The target was the bacterial LexA repressor.

Target sequence: MDLGYTPRQGQYLAFIYYYTKLQGVPPAEADMARYFRVSPPTVHEMVKTLDRQGFIARQPGAPRSIRLLVTRADLPDLE

Starting antibody Fv, its heavy (H:) and light (L:) chains each numbered sequentially: VH: QVQLVQSGAEVKKPGSSVKVSCKASGGTFTDNNIHWVRQAPGQGLEWIGRIYPGNGNTNYNQKFKGRATITADKSTSTAYMELSSLRSEDTAVYYCARQDRELYHAFGYWGQGTLVTVSS VL: QIQLTQSPSSLSASVGDRVTITCSASSSELILYWYQQKPGKAPKAWIYYDNKLASGVPSRFSGSGSGTDYTLTISSLQPEDFATYYCQQLDVRPATFGGGTKVEIK

The two are predicted to dock like this:
Amino acid sequence: MDLGYTPRQGQYLAFIYYYTKLQGVPPAEADMARYFRVSPPTVHEMVKTLDRQGFIARQPGAPRSIRLLVTRADLPDLE
Amino acid sequence: QVQLVQSGAEVKKPGSSVKVSCKASGGTFTDNNIHWVRQAPGQGLEWIGRIYPGNGNTNYNQKFKGRATITADKSTSTAYMELSSLRSEDTAVYYCARQDRELYHAFGYWGQGTLVTVSS
Amino acid sequence: QIQLTQSPSSLSASVGDRVTITCSASSSELILYWYQQKPGKAPKAWIYYDNKLASGVPSRFSGSGSGTDYTLTISSLQPEDFATYYCQQLDVRPATFGGGTKVEIK
Repeated sequence: MDLGYTPRQGQYLAFIYYYTKLQGVPPAEADMARYFRVSPPTVHEMVKTLDRQGFIARQPGAPRSIRLLVTRADLPDLE
Repeated sequence: QVQLVQSGAEVKKPGSSVKVSCKASGGTFTDNNIHWVRQAPGQGLEWIGRIYPGNGNTNYNQKFKGRATITADKSTSTAYMELSSLRSEDTAVYYCARQDRELYHAFGYWGQGTLVTVSS
Repeated sequence: QIQLTQSPSSLSASVGDRVTITCSASSSELILYWYQQKPGKAPKAWIYYDNKLASGVPSRFSGSGSGTDYTLTISSLQPEDFATYYCQQLDVRPATFGGGTKVEIK
């Protein structure tokens, strides 16, 4: 499947999927920063990039509003 | 005010190629997917493919792979779709459309359509 | 690829009628979108994310979905609602549209 996401982007998408499955709500940006051990601005730019490229939808200003626009069959294993 | 303006109607012979342009204004050209969709007379909508102008990444409907080429020129904010080896069944209105992130990536912005007629 | 099957393919209805259009998907867990198209015009985004109305869409329109079955409903049909309606999915490439439902007067 040629979805056009990078390996790093794929890891964020996989994290969003499994976090939501386990916690019942989408991750906040802080959850992603903690998991990937990167700064909050780094996560914020990644989320914006995933949104621009159409891999996620979100409502800016609404916490935990991320929804994947890819199915689990198109996701890599979370590392 | 995002606006997409397409090139004019074309009449083509079978076996030739057509290249339709889609000039975007408003918004940020590099930050949004541009899609190409066609509609044969009296028929439904059929997705051809897309480009993300920011990095040039493309995806195609397998039906058109090998015949369709989608490109973008960032300096003119223009996307193009070229279809080669034209057949009479390629007669359709061709649309460009841009995703709207505020509509959860629905195609919120459409060009006016370009009629391509392939005479047999 | 995902098939979206719309029914009916066309219908005739009077102003004031309640109209329901269905879209059945070959796979579950899709986000479904709806477009309105009038003759000679490009489609317009109408309902997004299963049930949210695009800007300017009258509240008589609603969307719902469960499993593989999704609906667009017009609670009281108005003259400006006569058009063809398409469902769409973007989750699985290629992006696919339903075959359309044409809503006509009488």

All structures and binding outcomes described here were computed, and none was measured.

### Step 1: L:Asp50

Asparagine in place of L:Asp50, in CDR-L2, was predicted to be strongly deleterious. The aspartate had made no consistent contact with the target, yet without it the antibody could not be placed reliably. The starting contacts did not explain this sensitivity.

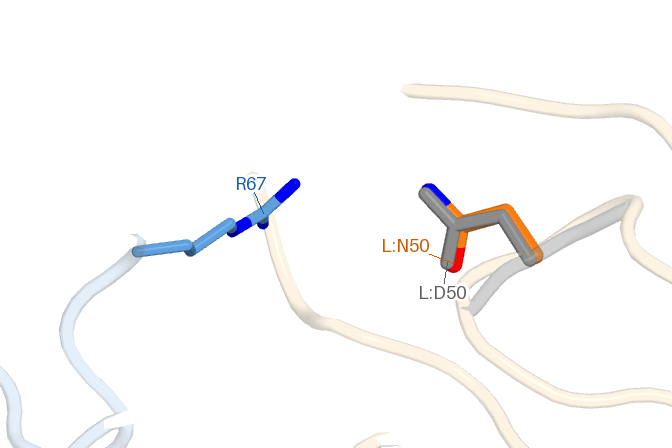
Asparagine (orange) in place of L:Asp50 (gray), overlaid on the earlier pose, with target Arg67 (blue). The close-ups each come from a single predicted structure, whose polar contacts are dashed; the discussion ignores those that don't recur across predictions.

### Step 2: H:Arg101

The calculation strongly disfavored proline in place of H:Arg101, in CDR-H3. The arginine had rested against target Asp51 and Arg52, whereas the variant had no dependable binding mode. Proline restricts the backbone and may have distorted the loop.

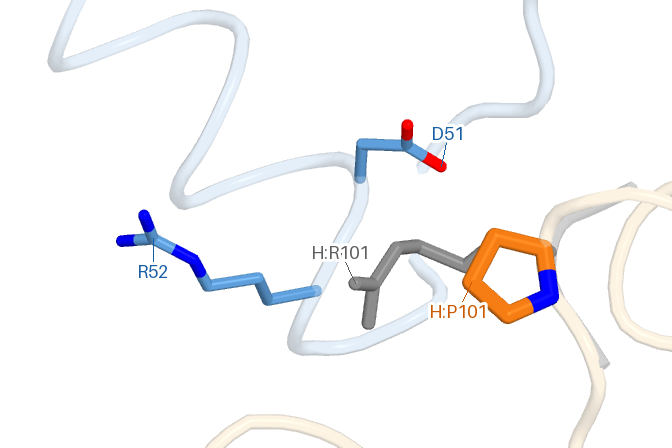
Proline in place of H:Arg101, overlaid on the earlier pose, with target Asp51 and Arg52.

### Step 3: H:Asp31, H:Asn33 and L:Tyr49

Tryptophan in place of H:Asp31 and methionine in place of H:Asn33, both in CDR-H1, with glutamine in place of L:Tyr49 in CDR-L2, were predicted to impair binding severely. H:Asp31 had formed a salt bridge with target Arg52 and H:Asn33 a hydrogen bond to the backbone of target Gln53, while L:Tyr49 had no regular partner. No convincing complex emerged. Larger, hydrophobic side chains may have suited this polar patch poorly, but the three effects could not be separated.

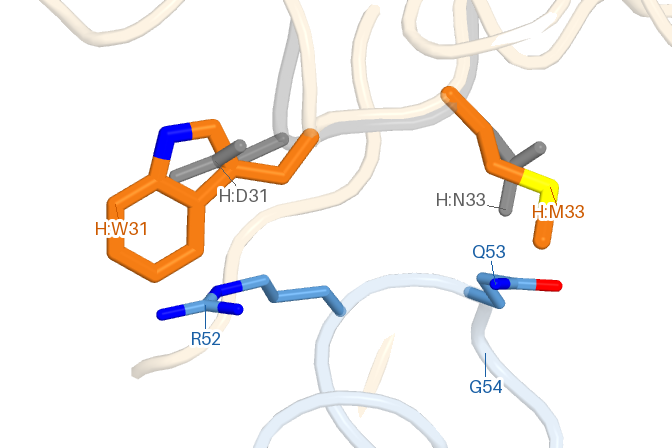
Tryptophan in place of H:Asp31 and methionine in place of H:Asn33, overlaid on the earlier pose, with target Arg52, Gln53 and Gly54.

### Step 4: H:Asp31

With tyrosine alone in place of H:Asp31, the design ranked far lower. A small acid paired with target Arg52 became a neutral ring, and the antibody's position grew uncertain. Aromatic bulk was perhaps hard to accommodate beside this target helix.

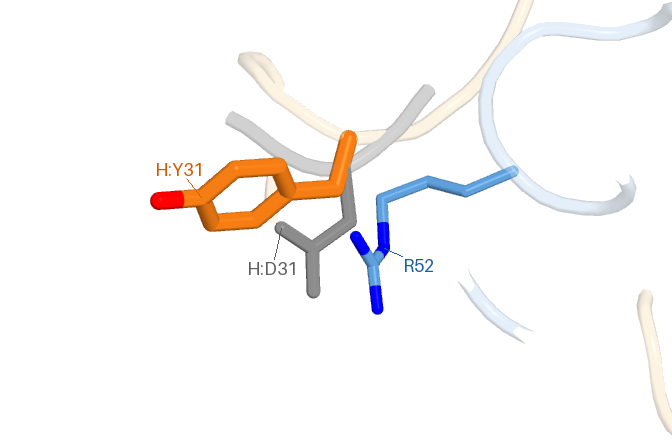
Tyrosine in place of H:Asp31, with target Arg52.

### Step 5: H:Glu102, H:His105 and L:Asp91

With arginine in place of H:Glu102 and glutamine in place of H:His105 in CDR-H3, and threonine in place of L:Asp91 in CDR-L3, the modelled interface improved greatly. Neither residue at H:102 engaged the target consistently. H:Gln105 reproduced the histidine's hydrogen bonds to target Asp51 and the backbones of Asp51 and Ile56, along with its packing against Ala57 and Leu69. L:Thr91 settled against target Leu69, which the aspartate had only grazed.

Elsewhere, H:Tyr104 and the backbone of L:Leu30 gained contacts with target Arg67, and L:Arg93 hydrogen-bonded to the backbone of target Leu69, although the H:Asp31 salt bridge was lost. Removing a charge beside a leucine plausibly helped, but no substitution could be credited alone. All three were carried forward in the best design so far.

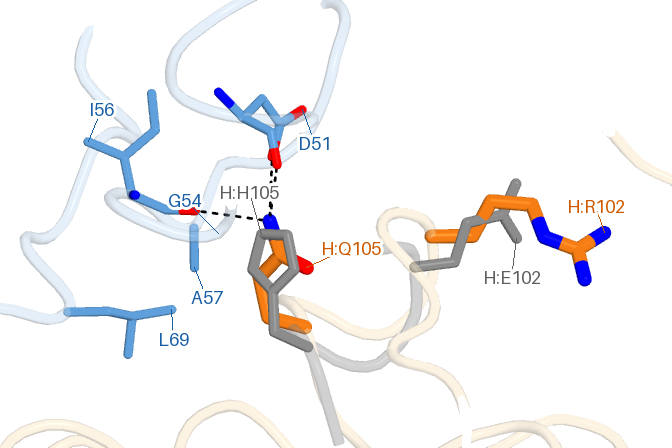
Glutamine in place of H:His105 and arginine in place of H:Glu102, with target Asp51, Ile56, Ala57 and Leu69.

### Step 6: H:Asn33

Histidine in place of H:Asn33 was strongly disfavored by the calculation. The ring lay against target Gln53 without the asparagine's hydrogen bond to its backbone, and contacts elsewhere with target Asp2 and Leu69 were lost. The site appeared to require the reach and geometry of a short amide.

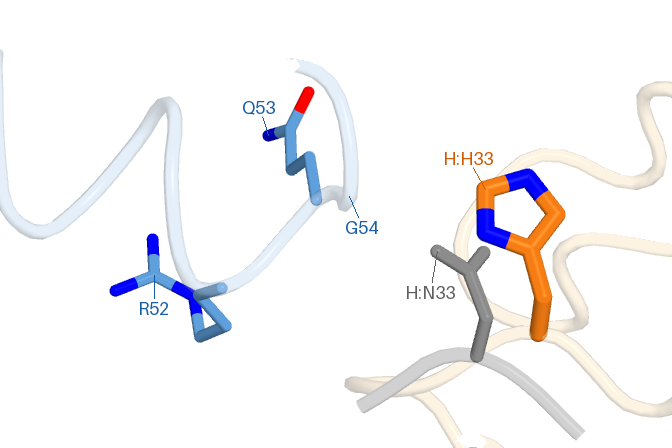
Histidine in place of H:Asn33, with target Arg52, Gln53 and Gly54.

### Step 7: H:Asp31, L:Tyr49 and L:Val92

Glycine in place of H:Asp31, phenylalanine in place of L:Tyr49 and methionine in place of L:Val92 (CDR-L3) were together predicted to be highly deleterious. The original residues had contacted target Arg52, Arg67 and Thr71, respectively. The variant could not be positioned with confidence, leaving it unclear whether the missing carboxylate, the missing hydroxyl or the longer side chain mattered most.

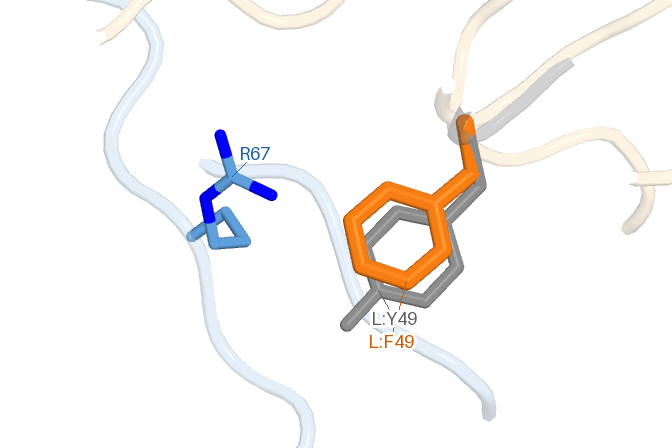
Phenylalanine in place of L:Tyr49, with target Arg67.

### Step 8: H:Asn57

Glycine in place of H:Asn57, in CDR-H2, was predicted to be neutral and was not retained. The asparagine had only brushed target Leu3 and Gly4, so glycine, which made no lasting contact, apparently gave up little.

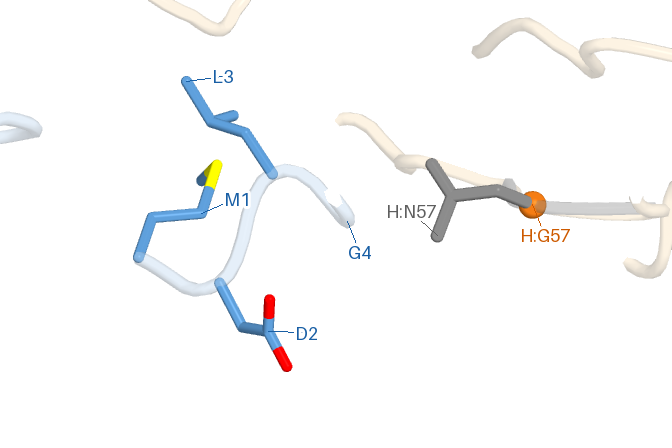
Glycine in place of H:Asn57, with target Met1 through Gly4.

### Step 9: L:Leu90

Isoleucine in place of L:Leu90, in CDR-L3, ranked about the same and was set aside. It met target Leu69 more fully than leucine had, and L:Thr91 reached target Val70, but this extra hydrophobic packing brought no evident advantage.

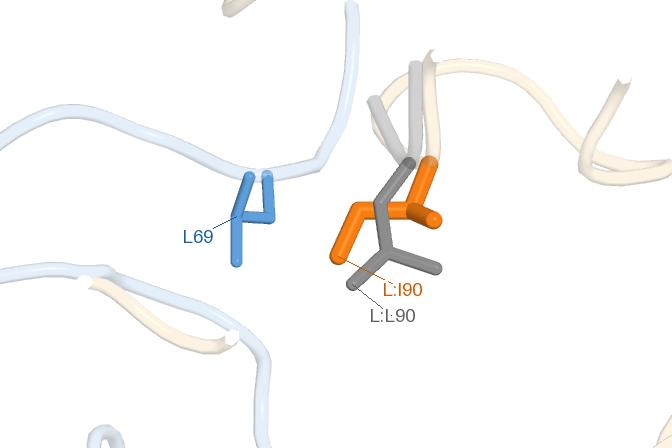
Isoleucine in place of L:Leu90, with target Leu69.

### Step 10: H:Asn33, L:Glu29 and L:Tyr49

With glutamine in place of H:Asn33, aspartate in place of L:Glu29 (CDR-L1) and valine in place of L:Tyr49, the modelled interface deteriorated sharply. The original residues had supplied, respectively, the hydrogen bond to target Gln53, a salt bridge with target Lys21 and packing against target Arg67. No reliable complex was obtained. The first two substitutions kept their functional groups but altered their reach, and valine removed an aromatic surface; any of these could have contributed.

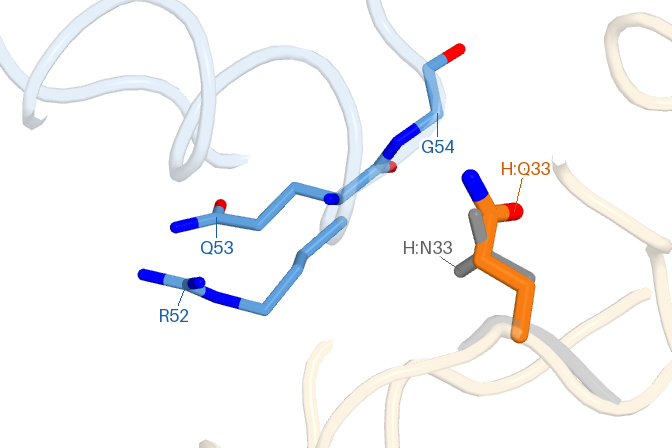
Glutamine in place of H:Asn33, overlaid on the earlier pose, with target Arg52, Gln53 and Gly54.

### Step 11: L:Thr91

The calculation was indifferent to valine in place of L:Thr91, and threonine stayed. Both similarly shaped residues lay against target Leu69, suggesting that the hydroxyl was dispensable. H:Asp31 regained its salt bridge, while L:Ile31 lost contact with target Leu69.

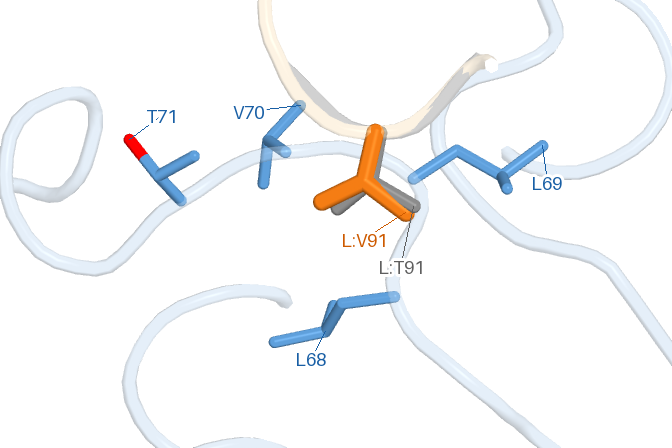
Valine in place of L:Thr91, with target Leu68 through Thr71.

### Step 12: H:Asn33, H:Gln105 and L:Ile31

Histidine in place of H:Asn33, serine in place of H:Gln105 and alanine in place of L:Ile31 (CDR-L1) ranked far lower. Serine, probably too short, lost the hydrogen bonds to target Asp51 and Ile56, and alanine reached target Arg67 but not Leu69. The antibody shifted, with the histidine engaging target Arg52 instead of Gln53 and CDR-H3 gaining contacts with target Asp51, Gln59 and Pro60. Since histidine alone had been strongly disfavored, the cost of the two smaller residues remained unknown.

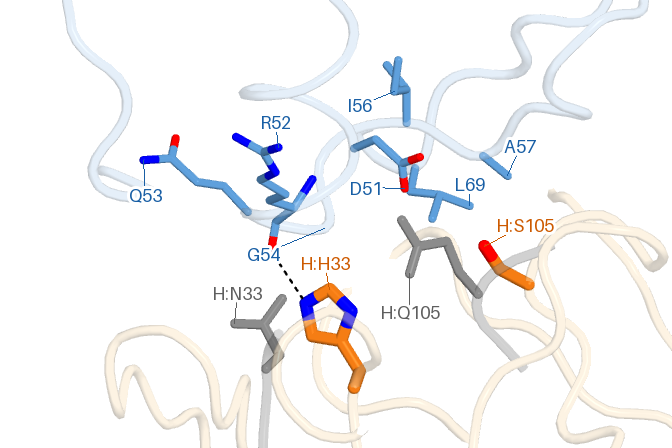
Serine in place of H:Gln105 and histidine in place of H:Asn33, with target Asp51, Arg52, Gln53, Ile56 and Ala57.

### Step 13: L:Pro94

Serine in place of L:Pro94, in CDR-L3, was predicted to improve binding and became part of the best design so far. Neither residue contacted the target consistently, so the effect was presumably indirect, perhaps through a less constrained loop. L:Val92 gained packing against target Leu3, H:Arg101 formed a salt bridge with target Asp51, and H:Asn57 took over from H:Asn59 in bonding to the backbone of target Asp2. In exchange, L:Leu30 lost its hydrogen bond to target Arg67, and L:Ile31 its contact with target Leu69.

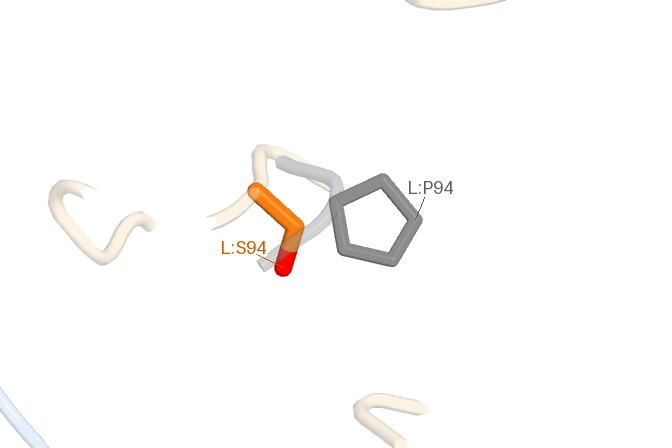
Serine in place of L:Pro94, with no target residue near enough to be shown.

### Step 14: H:Thr58, H:Gln105 and L:Arg93

Asparagine in place of H:Thr58 (CDR-H2), valine in place of H:Gln105 and tyrosine in place of L:Arg93 (CDR-L3) were predicted to be deleterious. Position H:58 had no stable partner before or after. Valine preserved the packing against target Ala57 and Leu69 but lacked the glutamine's hydrogen bonds. Tyrosine traded salt bridges with target Asp2 and Asp74 for broader packing and a hydrogen bond to the backbone of target Leu3. Either loss of polar contacts could have explained the decline.

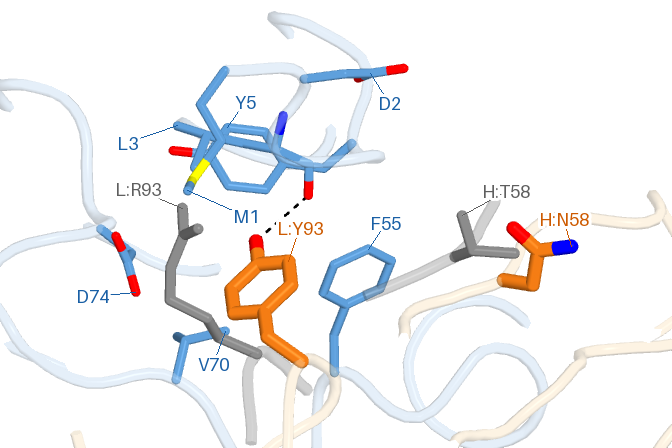
Tyrosine in place of L:Arg93 and asparagine in place of H:Thr58, with target Asp2, Leu3, Val70 and Asp74.

### Step 15: H:Arg101

Glycine in place of H:Arg101 was predicted to be neutral and was not adopted. The arginine's packing and salt bridge gave way to faint contacts with target Asp51 and Arg58, while H:Asp31 again paired with target Arg52. This tolerance suggested that the earlier proline penalty arose from backbone restriction more than from losing arginine, although the surrounding design had since changed.

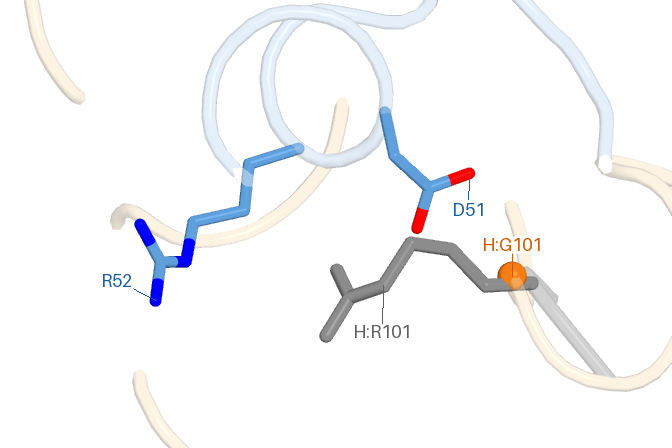
Glycine in place of H:Arg101, with target Asp51 and Arg52.

### Step 16: H:Asp31, H:Asn32 and H:Gln105

Tryptophan in place of H:Asp31, glutamate in place of H:Asn32 and tyrosine in place of H:Gln105 were predicted to impair binding greatly. Both CDR-H1 positions lost their light contacts around target Arg52. Tyrosine still bonded to target Asp51 but no longer to the Ile56 backbone. Although H:Tyr104 and L:Glu29 gained contacts, H:Asn33 and H:Tyr52 lost theirs with target Gln53, and H:Asn57 its bond to target Asp2. The combined bulk may have displaced the first two heavy-chain loops.

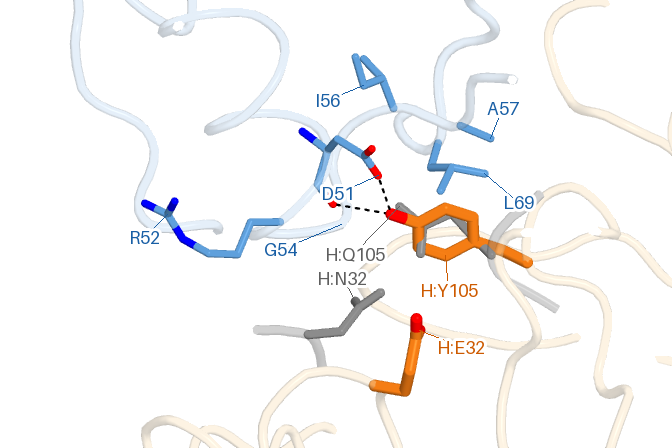
Tyrosine in place of H:Gln105 and glutamate in place of H:Asn32, with target Asp51, Arg52, Ile56, Ala57 and Leu69.

### Step 17: L:Leu30

Aspartate in place of L:Leu30, in CDR-L1, left the ranking essentially unchanged, and leucine was kept. Leucine had leaned against target Thr71, whereas aspartate only skimmed it and target Arg67. L:Thr91 also lost its packing against target Leu69, and neither loss appeared costly.

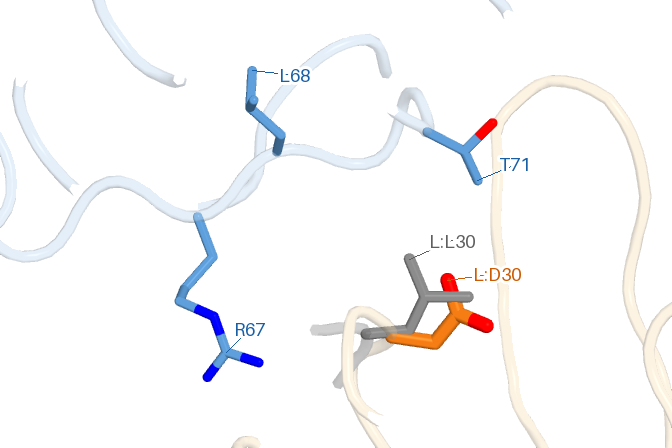
Aspartate in place of L:Leu30, with target Arg67, Leu68 and Thr71.

### Step 18: H:Tyr104, L:Glu29 and L:Thr91

Leucine in place of H:Tyr104 (CDR-H3), tyrosine in place of L:Glu29 and methionine in place of L:Thr91 were together predicted to be neutral and were not carried forward. Leucine kept contact with target Arg58 and Gln59 but lost Ala57, Arg67 and the hydrogen bond to the Ser65 backbone. The salt bridges to target Lys21 and Asp51 also disappeared. Methionine, however, extended across target Leu69, Val70 and Thr71, and L:Tyr49 took up a bond to the backbone of target Ser65, so gains may have offset losses.

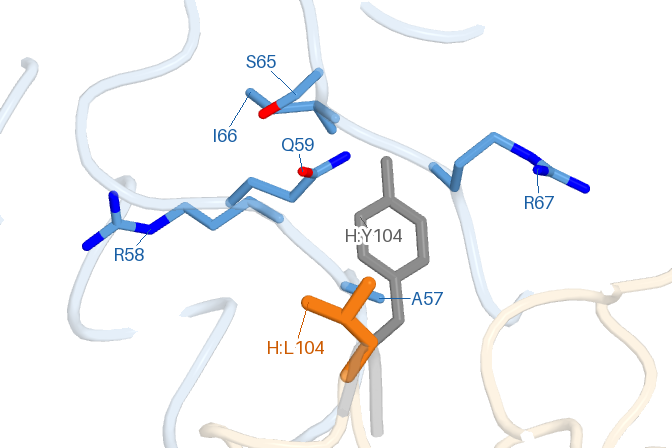
Leucine in place of H:Tyr104, with target Ala57, Arg58, Gln59, Ser65 and Arg67.

### The resulting design and the target's preferences

The best design overall came from step 13. It carried H:Arg102, H:Gln105, L:Thr91 and L:Ser94, ranked far higher than the starting antibody and had a confidently predicted interface.

Final sequence: VH: QVQLVQSGAEVKKPGSSVKVSCKASGGTFTDNNIHWVRQAPGQGLEWIGRIYPGNGNTNYNQKFKGRATITADKSTSTAYMELSSLRSEDTAVYYCARQDRRLYQAFGYWGQGTLVTVSS VL: QIQLTQSPSSLSASVGDRVTITCSASSSELILYWYQQKPGKAPKAWIYYDNKLASGVPSRFSGSGSGTDYTLTISSLQPEDFATYYCQQLTVRSATFGGGTKVEIK

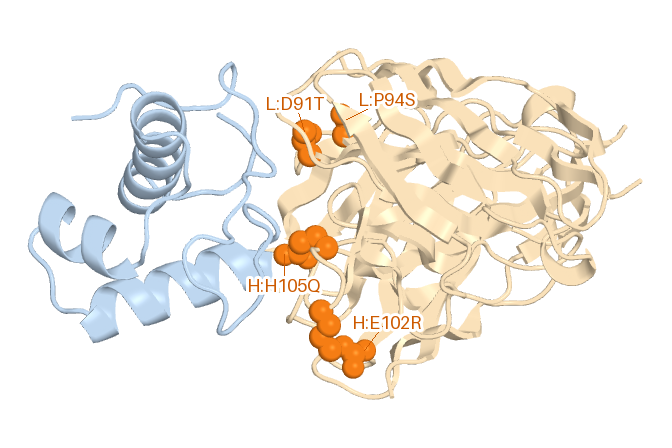
The final complex, with the target pale blue, the antibody pale orange and the substituted side chains as orange spheres.

The predictions favored polar side chains sized to reach the target's backbone: asparagine at H:33 for Gln53, and glutamine at H:105 for Asp51 and Ile56, where histidine made the same bonds. Around them, H:Tyr52 covered target Arg52 and Gln53, and H:Tyr104 spanned target Ala57 to Gln59. In the light chain, the preferred arrangement placed uncharged residues at L:91 and L:92 against target Leu69, Leu3 and Phe55, with serine rather than proline at L:94. Complementary charges completed the interface, pairing L:Arg93 with target Asp2 and Asp74, L:Glu29 with target Lys21, and L:Asp50 with target Arg67. That last pair may account for the sensitivity seen in step 1.

The calculations argued most clearly against asparagine at L:50, proline at H:101, tyrosine at H:31 and histidine at H:33. Serine, valine or tyrosine at H:105 and replacements of L:Tyr49 were also disfavored, though only in combinations. The neutral single substitutions at H:57, H:101, L:30, L:90 and L:91 indicated room for variation, and showed that added packing did not by itself improve predicted binding.